# Mutations in an antibody Fv against a Roseateles cupin

The target was a quercetin dioxygenase-like cupin family protein from Roseateles.

Target sequence: MALTHAKHGQLIDLAPLADGSTDSPSTSLIKTEQLQLIHMVLHAGQRMPQHKVAGELVLQCLAGRVRLQMPGTEQPLAAGQLTVLRAGEPHAVLAEQDSCVLLTLLLPAH

Starting Fv, numbered sequentially along each chain: VH: QVQLVQSGAEVKKPGSSVKVSCKASGGNFNDLIISWVRQAPGQGLEYLGYISPEEDAPRYNQKFKGRVTITADKSTSTAYMELSSLRSEDTAVYYCARSNSKKDPTASLAYWGQGTMVTVSS VL: DVVMTQSPLSLPVTLGQPASISCRSSQSLEDPFDNSLLYWFQQRPGQSPRRLIYKASNRASGVPDRFSGSGSGTDFTLKISRVEAEDVGVYYCMQSLHFPPTFGQGTKLEIK

In silico complex, binder last:
């Protein structure tokens, strides 16, 4: 699904995405000079793809449950929970069941 | 090293079922995604589905919904694909293939089994 | 399902000369993580497919550097800089962004 990005001030409806449907692939919702919002779809057993952005990021589970793996720790992130990771912090995200995650990437200033 | 060994060729009647096995060695079976792909004689490749053994989580091509079942036995490091209600157009070589690294959706079908010929005829 | 179209379907090549195979998808293969989810496989006569290229441009382990992949969006290319006798076979592109993964029709490479 190759959707056009939202514009500044345009509302993005998250309710259909939080419904838990995983029939569509991950999509970019909006990308500005300073941030990107991604609706990340992971089926059970899949992990978040590697990404190049080294800024801070927010992982917000909208549906399902993922396992957040960091050096020395591993914890679940379930629907209704979010976390913020520091710029450059090593991490892996693995879906324990079909999951939808809203990913907010902070983009480097230039 | 990495190896996927499939069960032997099968000849089946229309309306019956076939179950093909795929034994994986090299690496950790629970870390893999095991996919199934078929190739009819002289034709191209068609994806059937996959399974994540650790999560016991299959996913199927909708074209085969209700006819294909993919399972995994972690104790024997073996995946299975069962196709029911066989028709003559199901005659094909059936391949299993695995991921290169744990559950990376962007690095699939890295290694392939030798193939299993399934012939459906009256 | 995403349609994958290869060109040419038959590719006779003189030994030692370059070869080029085109693959076009009916939808974009770009994910939001800067991946082009396009793959190339080689199937030698009588053998199983072998992965050559993953994510459009990355050579799989053990693949000679005469093979290279390029492209993005809907248009992708596999190149062989100098064709060798062992390169005879059928080449398939595959997309994995839109489930189910789908393959091109195949390009049969022959030495003329």
């Amino acid at each position: 699904m190759a959707l056009t990005h939202a514009k500044h001030g345009q509302l993005i409806d998250l309710a259909p995405l939080a419904d838990g449907s995983t029939d569509s692939p991950s999509t970019s919702l909006i990308k500005t000079e300073q941030l990107q919002l991604i609706h990340m779809v992971l089926h059970a057993g899949q992990r978040m793809p590697q990404h190049k952005v080294a800024g801070e990021l927010v992982l917000q589970c909208l549906a399902g449950r993922v396992r957040l793996q960091m050096p020395g720790t591993e914890q679940p992130l379930a629907a209704g929970q979010l976390t913020v990771l520091r710029a450059g912090e090593p991490h892996a995200v693995l879906a324990e069941q079909d999951s939808c995650v809203l990913l907010t990437l902070l983009l480097p200033a230039h | 090293q990495v190896q996927l060994v499939q069960s032997g060729a099968e000849v089946k009647k229309p309306g019956s079922s076939v179950k093909v096995s795929c034994k994986a060695s090299g690496g950790n079976f629970n870390d893999l995604i095991i996919s199934w792909v078929r190739q009819a004689p002289g034709q191209g490749l068609e994806y059937l589905g996959y399974i994540s053994p650790e999560e016991d989580a299959p996913r199927y091509n909708q074209k085969f919904k209700g006819r294909v079942t993919i399972t995994a036995d972690k104790s024997t490091s073996t995946a299975y694909m069962e196709l029911s209600s066989l028709r003559s157009e199901d005659t094909a070589v059936y391949y299993c293939a695995r991921s290169n690294s744990k559950k990376d959706p962007t690095a699939s079908l890295a290694y392939w089994g030798q193939g299993t010929m399934v012939t459906v005829s009256s | 399902d995403v349609v994958m179209t290869q060109s040419p379907l038959s590719l006779p090549v003189t030994l030692g000369q370059p070869a080029s195979i085109s693959c076009r998808s009916s939808q974009s293969l770009e994910d939001p993580f800067d991946n082009s989810l396009l793959y190339w496989f080689q199937q030698r006569p009588g053998q199983s497919p072998r992965r050559l290229i993953y994510k459009a441009s990355n050579r799989a382990s053990g693949v000679p550097d005469r093979f290279s992949g390029s492209g993005s969006g809907t248009d992708f290319t596999l190149k062989i800089s100098r064709v060798e006798a062992e390169d005879v076979g059928v080449y398939y592109c595959m997309q994995s962004l839109h489930f189910p993964p789908t393959f091109g029709q195949g390009t049969k490479l022959e030495i003329k």

The structures and binding effects described here, however plausible, were computed and not measured.

## Heavy R59P and light P32V

Heavy R59P with light P32V ranked far worse than the starting design, which served as the first template. Heavy R59 had hydrogen-bonded to target H43 and rested against it, while light P32 had fitted against target S26, T27, S28 and I38. The variant could not be placed reliably on the target. Adding or removing a proline can reshape a loop, so either mutation may have been responsible.

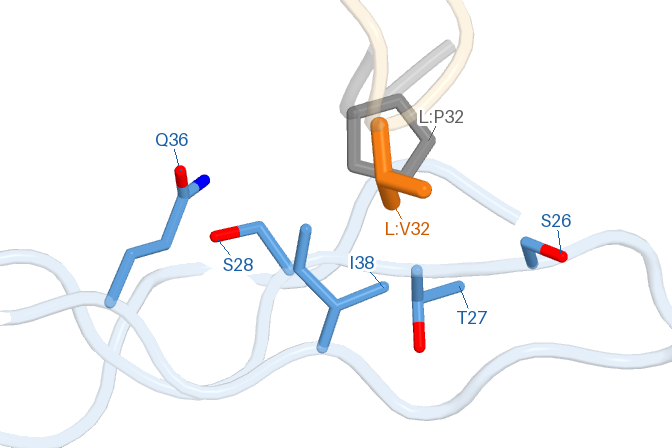
Light P32V overlaid on the template's pose near target S26, T27, S28 and I38, with the old side chain gray, the new one orange and target residues blue. In every panel, a dashed line is a polar contact in that particular model; some don't hold up in repeat predictions, and the text doesn't count them.

## Light P32T/N35Y

Predicted binding was greatly reduced by light P32T/N35Y, both in CDR-L1. N35 had only grazed target P49 and Q50, and no dependable complex emerged to show where the larger tyrosine went. Like valine, threonine lacks the ring that restrains proline's backbone, which may have mattered at position 32.

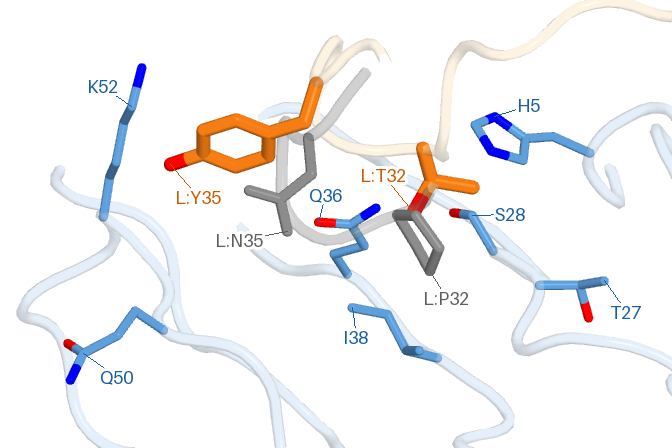
Light P32T/N35Y overlaid on the template's pose near target T27, S28, I38 and Q50.

## Heavy R59T/P105W

The heavy R59T/P105W variant ranked far below the template, and its binding geometry was uncertain. Threonine was probably too short to reach target H43 as arginine had. Heavy P105 had made no consistent contact, but a bulky tryptophan could also have disturbed CDR-H3.

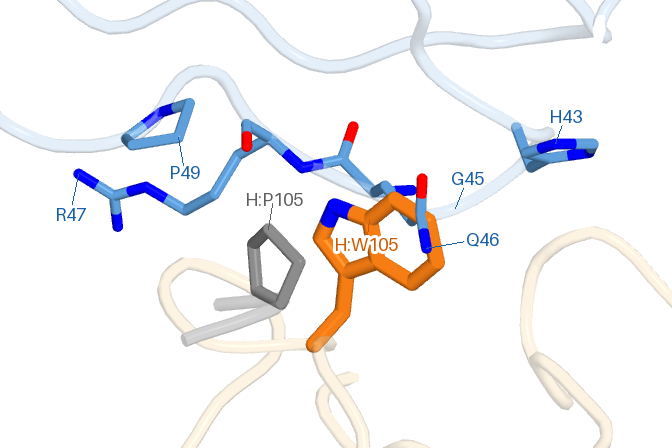
Heavy P105W overlaid on the template's pose near target Q46, R47 and P49.

## Heavy K102R and light N35T

Combining heavy K102R with light N35T sharply reduced predicted binding. Both original residues were peripheral, with heavy K102 brushing target R47 and light N35 brushing target P49 and Q50. The variant had no trustworthy placement, and such faint contacts did not explain so large a drop.

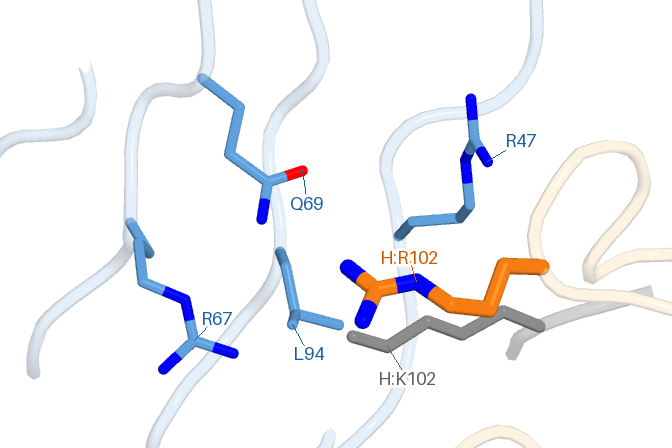
Heavy K102R overlaid on the template's pose near target R47, R67 and L94.

## Heavy E55D/K102H

Heavy E55D/K102H ranked much worse. In CDR-H2, E55 had formed a salt bridge with target R67 and lain against target G45 and E96. Aspartate keeps the charge but is one carbon shorter, so it may have fallen short of these partners. The modelled complex was too uncertain to confirm this, and the histidine's share was unknown.

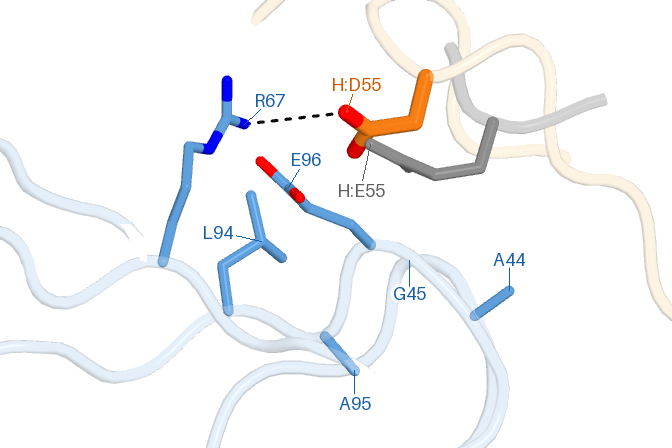
Heavy E55D with target G45, R67, L94 and E96.

## Light F33Y

On its own, light F33Y greatly reduced predicted binding. The phenylalanine had nestled among target I38, M40, P49 and L103, a hydrophobic patch, whereas the variant found no convincing binding mode. Tyrosine adds only a hydroxyl, which suggested that this patch had no room or hydrogen-bond partner for a polar tip.

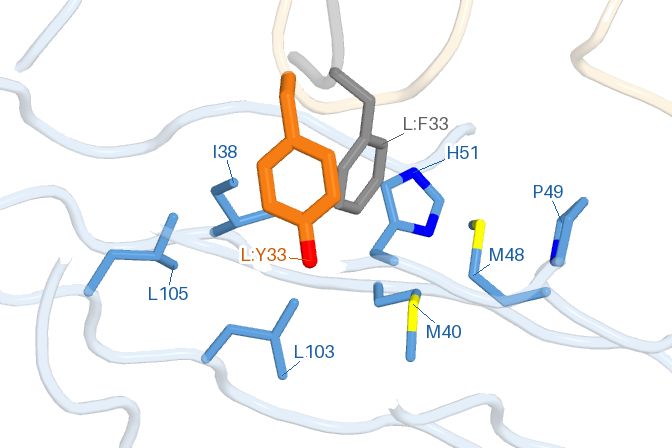
Light F33Y with target I38, M40, P49 and L103.

## Heavy Y50W/R59H

With heavy Y50W/R59H, the design ranked far worse and its position on the target was unresolved. Heavy Y50 had lightly touched target H43 and Q46, beside the contact between heavy R59 and target H43. Tryptophan may have crowded this spot, or histidine may have lacked arginine's reach and steady charge.

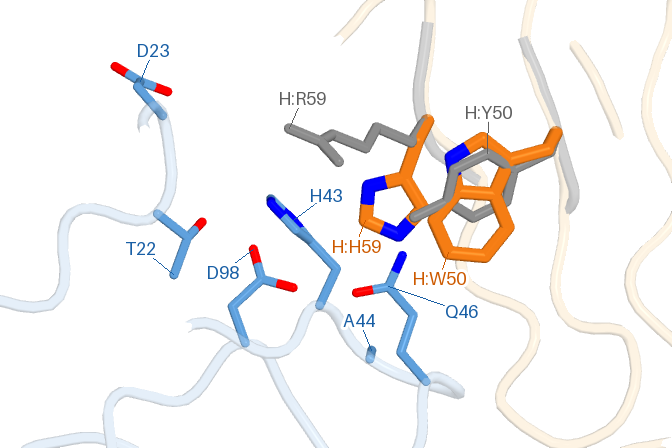
Heavy Y50W/R59H overlaid on the template's pose near target D23, H43 and Q46.

## Heavy E55Y

Heavy E55Y improved predicted binding, and this variant became the template. Tyrosine kept the contacts with target G45 and E96, exchanged the salt bridge to target R67 for a hydrogen bond, and added packing against target L94. A negative charge was evidently dispensable here. The ring probably helped by covering the leucine while the residue still offered the arginine a polar partner.

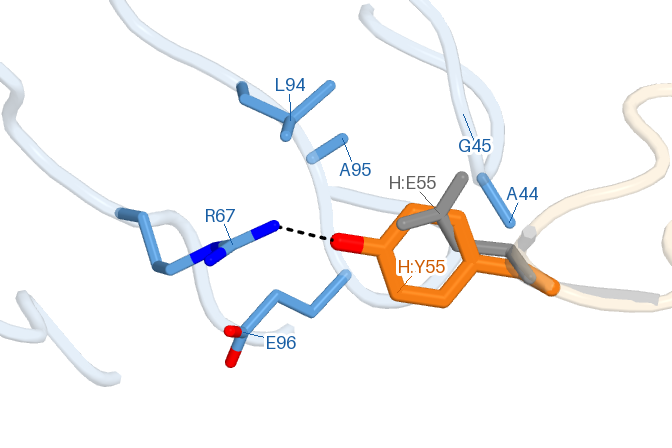
Heavy E55Y with target G45, R67, L94 and E96.

## Heavy R59N and light F33Y

Heavy R59N with light F33Y ranked far worse than the new template. There, heavy R59 had formed a salt bridge with target D23 besides engaging target H43, and light F33 had sat among target I38, M40, M48 and L103. The variant gave no reliable complex. Neutral asparagine could not have kept the salt bridge, but F33Y had already been damaging alone, so the cost of R59N remained unclear.

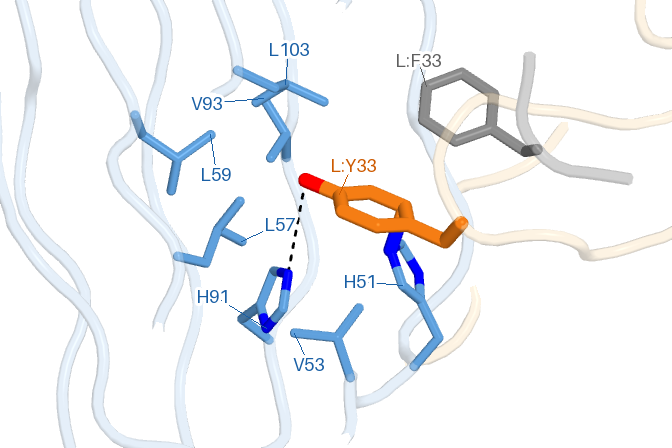
Light F33Y with target H51, V53, L57, H91 and L103.

## Heavy P105M

Predicted binding was strongly reduced by heavy P105M. In this template the proline had rested on target Q46, while methionine made no lasting contact. The flexible replacement probably cost both that packing and some of the rigidity of CDR-H3.

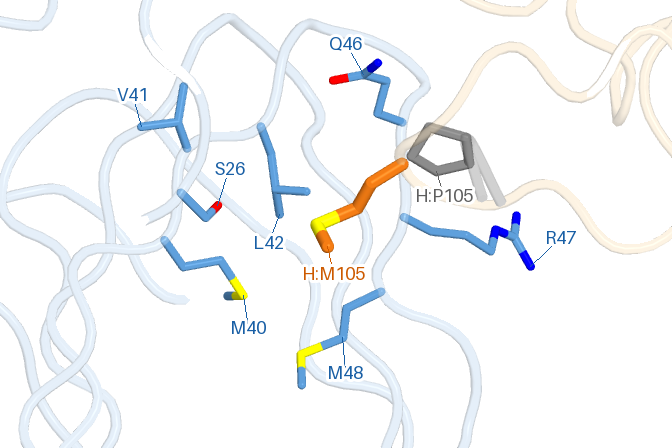
Heavy P105M with target M40, Q46, R47 and M48.

## Heavy A57G

The single mutation heavy A57G ranked far worse. Alanine had pressed against target A44, and with glycine the Fv could not be positioned with confidence. Losing the methyl group may have removed a close nonpolar fit and also loosened CDR-H2.

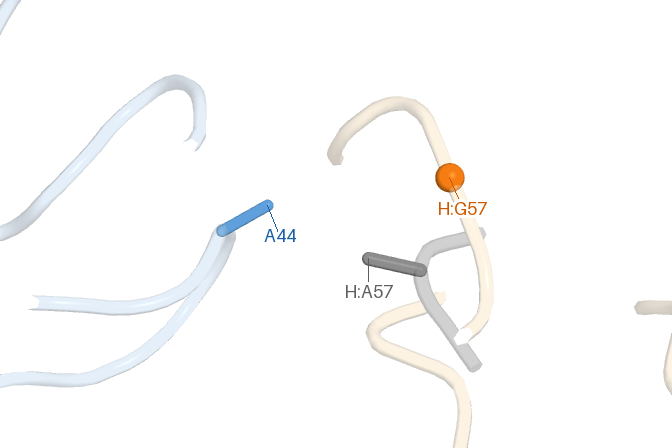
Heavy A57G with target A44.

## Heavy Y50N and light S28G

Heavy Y50N together with light S28G reduced predicted binding. Heavy Y50 had hydrogen-bonded to target Q46, whereas the shorter asparagine held no steady contact, and light position 28 had none before or after. Elsewhere, heavy R59 gained a hydrogen bond to the backbone of target T22, and light F33 lost its packing on target M40. The missing bond to Q46 was a plausible cause, although glycine could also have unsettled CDR-L1.

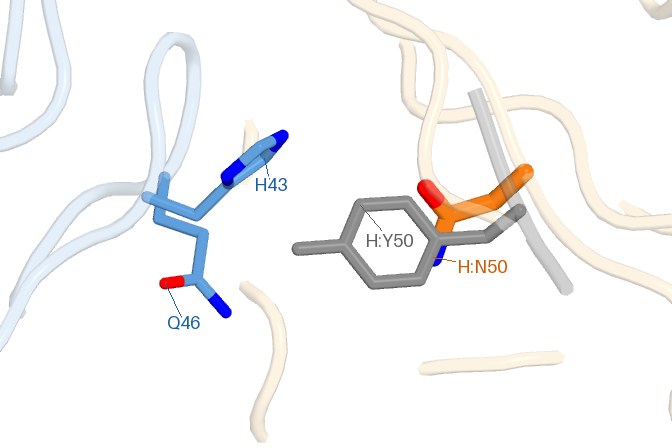
Heavy Y50N with target H43 and Q46.

## Heavy E54I and light Q27V

The pairing of heavy E54I and light Q27V ranked better, and both mutations entered the template. Heavy position 54 gave up a salt bridge with target R67, leaving an isoleucine that only skimmed target G45 and L94. Light Q27 had grazed target M1, and valine made no regular contact. However, light H98 in CDR-L3 now leaned on target P25, so the benefit may have been indirect.

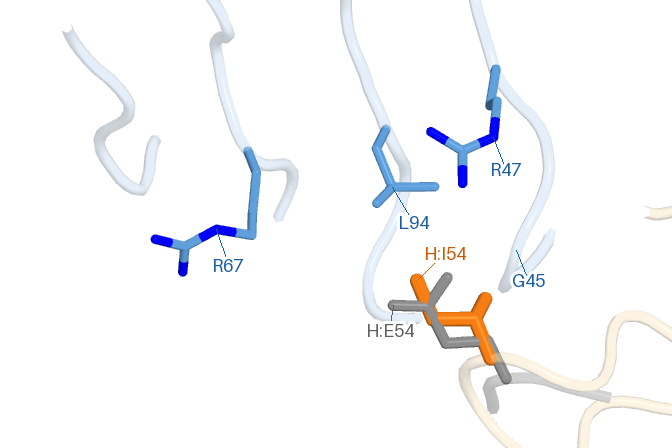
Heavy E54I with target G45, R67 and L94.

## Heavy K102G

Heavy K102G left predicted binding essentially unchanged, and the template kept its lysine. That side chain had made no persistent contact in this template, and glycine only just reached target R47. There was apparently little interaction to lose.

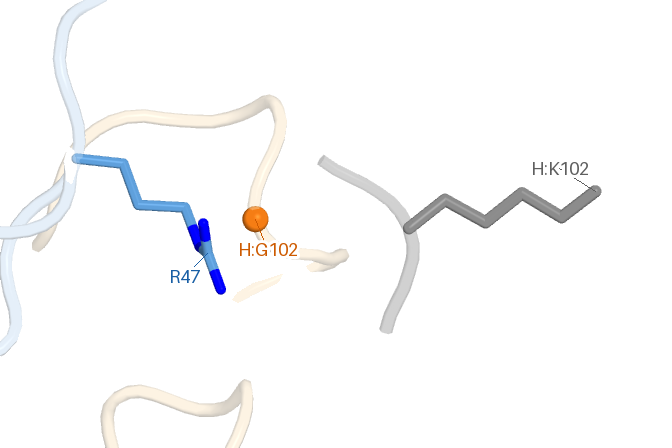
Heavy K102G near target R47, with the template overlaid on the variant's pose.

## Light V27Q

Light V27Q, which restored the original glutamine, ranked far worse, so valine stayed. Neither residue engaged the target steadily, but the contact between light H98 and target P25 disappeared. Because that contact came and went with valine, V27 probably helped position the neighbouring CDR-L3. The reversion also suggested that Q27V, more than heavy E54I, had driven the earlier gain.

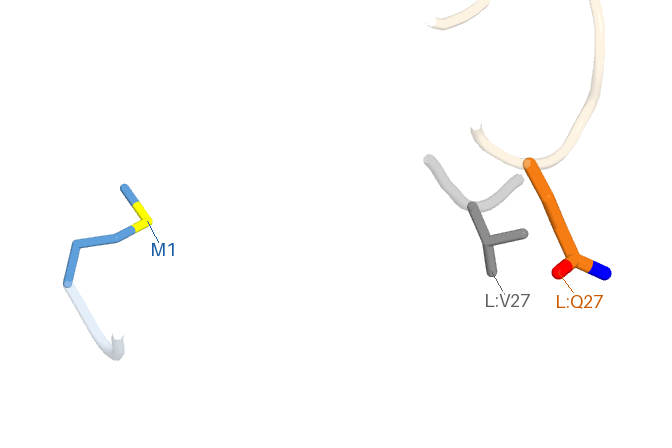
Light V27Q with target M1.

## Heavy S52A and light L97Y

Predicted binding improved with heavy S52A and light L97Y, and both were kept. Heavy S52 had made only glancing contact with target A44 and G45, whereas alanine settled against G45, where the lack of a side chain allows a close approach. Light Y97 retained leucine's packing on target P25 and added a hydrogen bond to the backbone of target S26. Heavy K102 also came to rest on target R47. Either mutation, or both, could have supplied the gain.

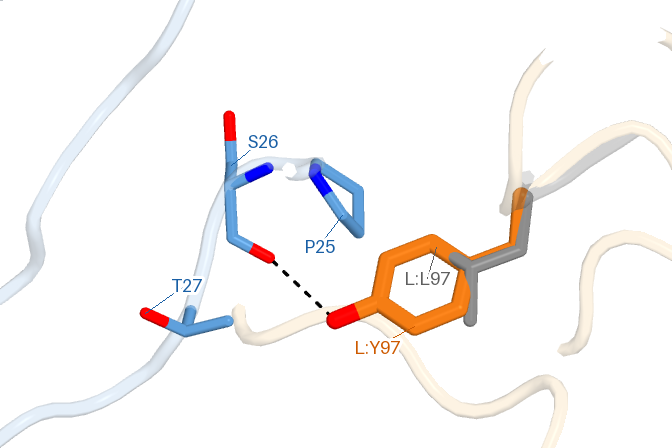
Light L97Y with target P25, S26 and T27.

## Heavy S52A/E54I/E55Y and light Q27V/L97Y together

The best design carried these five mutations, ranked far better than the start and had a confidently predicted interface.

Final Fv: VH: QVQLVQSGAEVKKPGSSVKVSCKASGGNFNDLIISWVRQAPGQGLEYLGYIAPIYDAPRYNQKFKGRVTITADKSTSTAYMELSSLRSEDTAVYYCARSNSKKDPTASLAYWGQGTMVTVSS VL: DVVMTQSPLSLPVTLGQPASISCRSSVSLEDPFDNSLLYWFQQRPGQSPRRLIYKASNRASGVPDRFSGSGSGTDFTLKISRVEAEDVGVYYCMQSYHFPPTFGQGTKLEIK

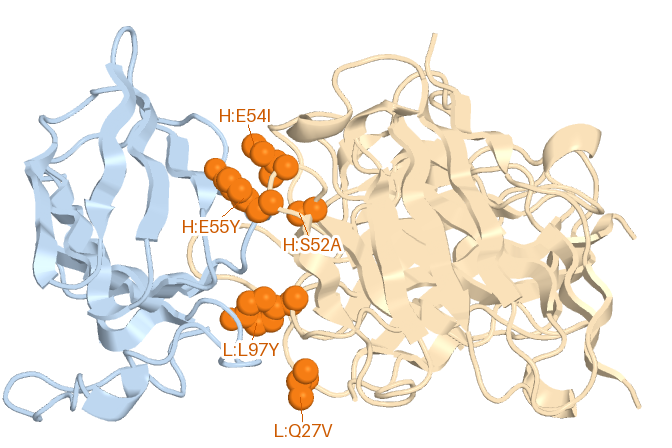
The whole final complex, with the target pale blue, the binder pale orange and side chains that differ from the start as orange spheres.

## What the predictions favored

On the heavy chain, the predictions favored small nonpolar side chains, A52 and A57, against target G45 and A44, with aromatic Y55 covering target G45, L94 and E96. Polar contacts surrounded them: heavy Y50 and T106 hydrogen-bonded to target Q46, and heavy D31 formed a salt bridge with target R47. The long, positive heavy R59 joined target D23 and H43. Every variant that replaced it ranked far worse, although each also carried another mutation.

On the light chain, they favored a purely hydrophobic ring at F33 for target I38, M40, M48 and L103, beside the compact P32 on target S26 to S28. The rings of light Y97 and H98 lay on target P25, and light V27 appeared to support that contact from outside the interface.

The clearest changes to avoid were a hydroxyl on light F33, glycine at heavy 57, methionine in place of heavy P105 and a return to glutamine at light 27. Predicted binding tolerated the loss of both salt bridges to target R67, and appeared to depend more on close packing and well-held loops.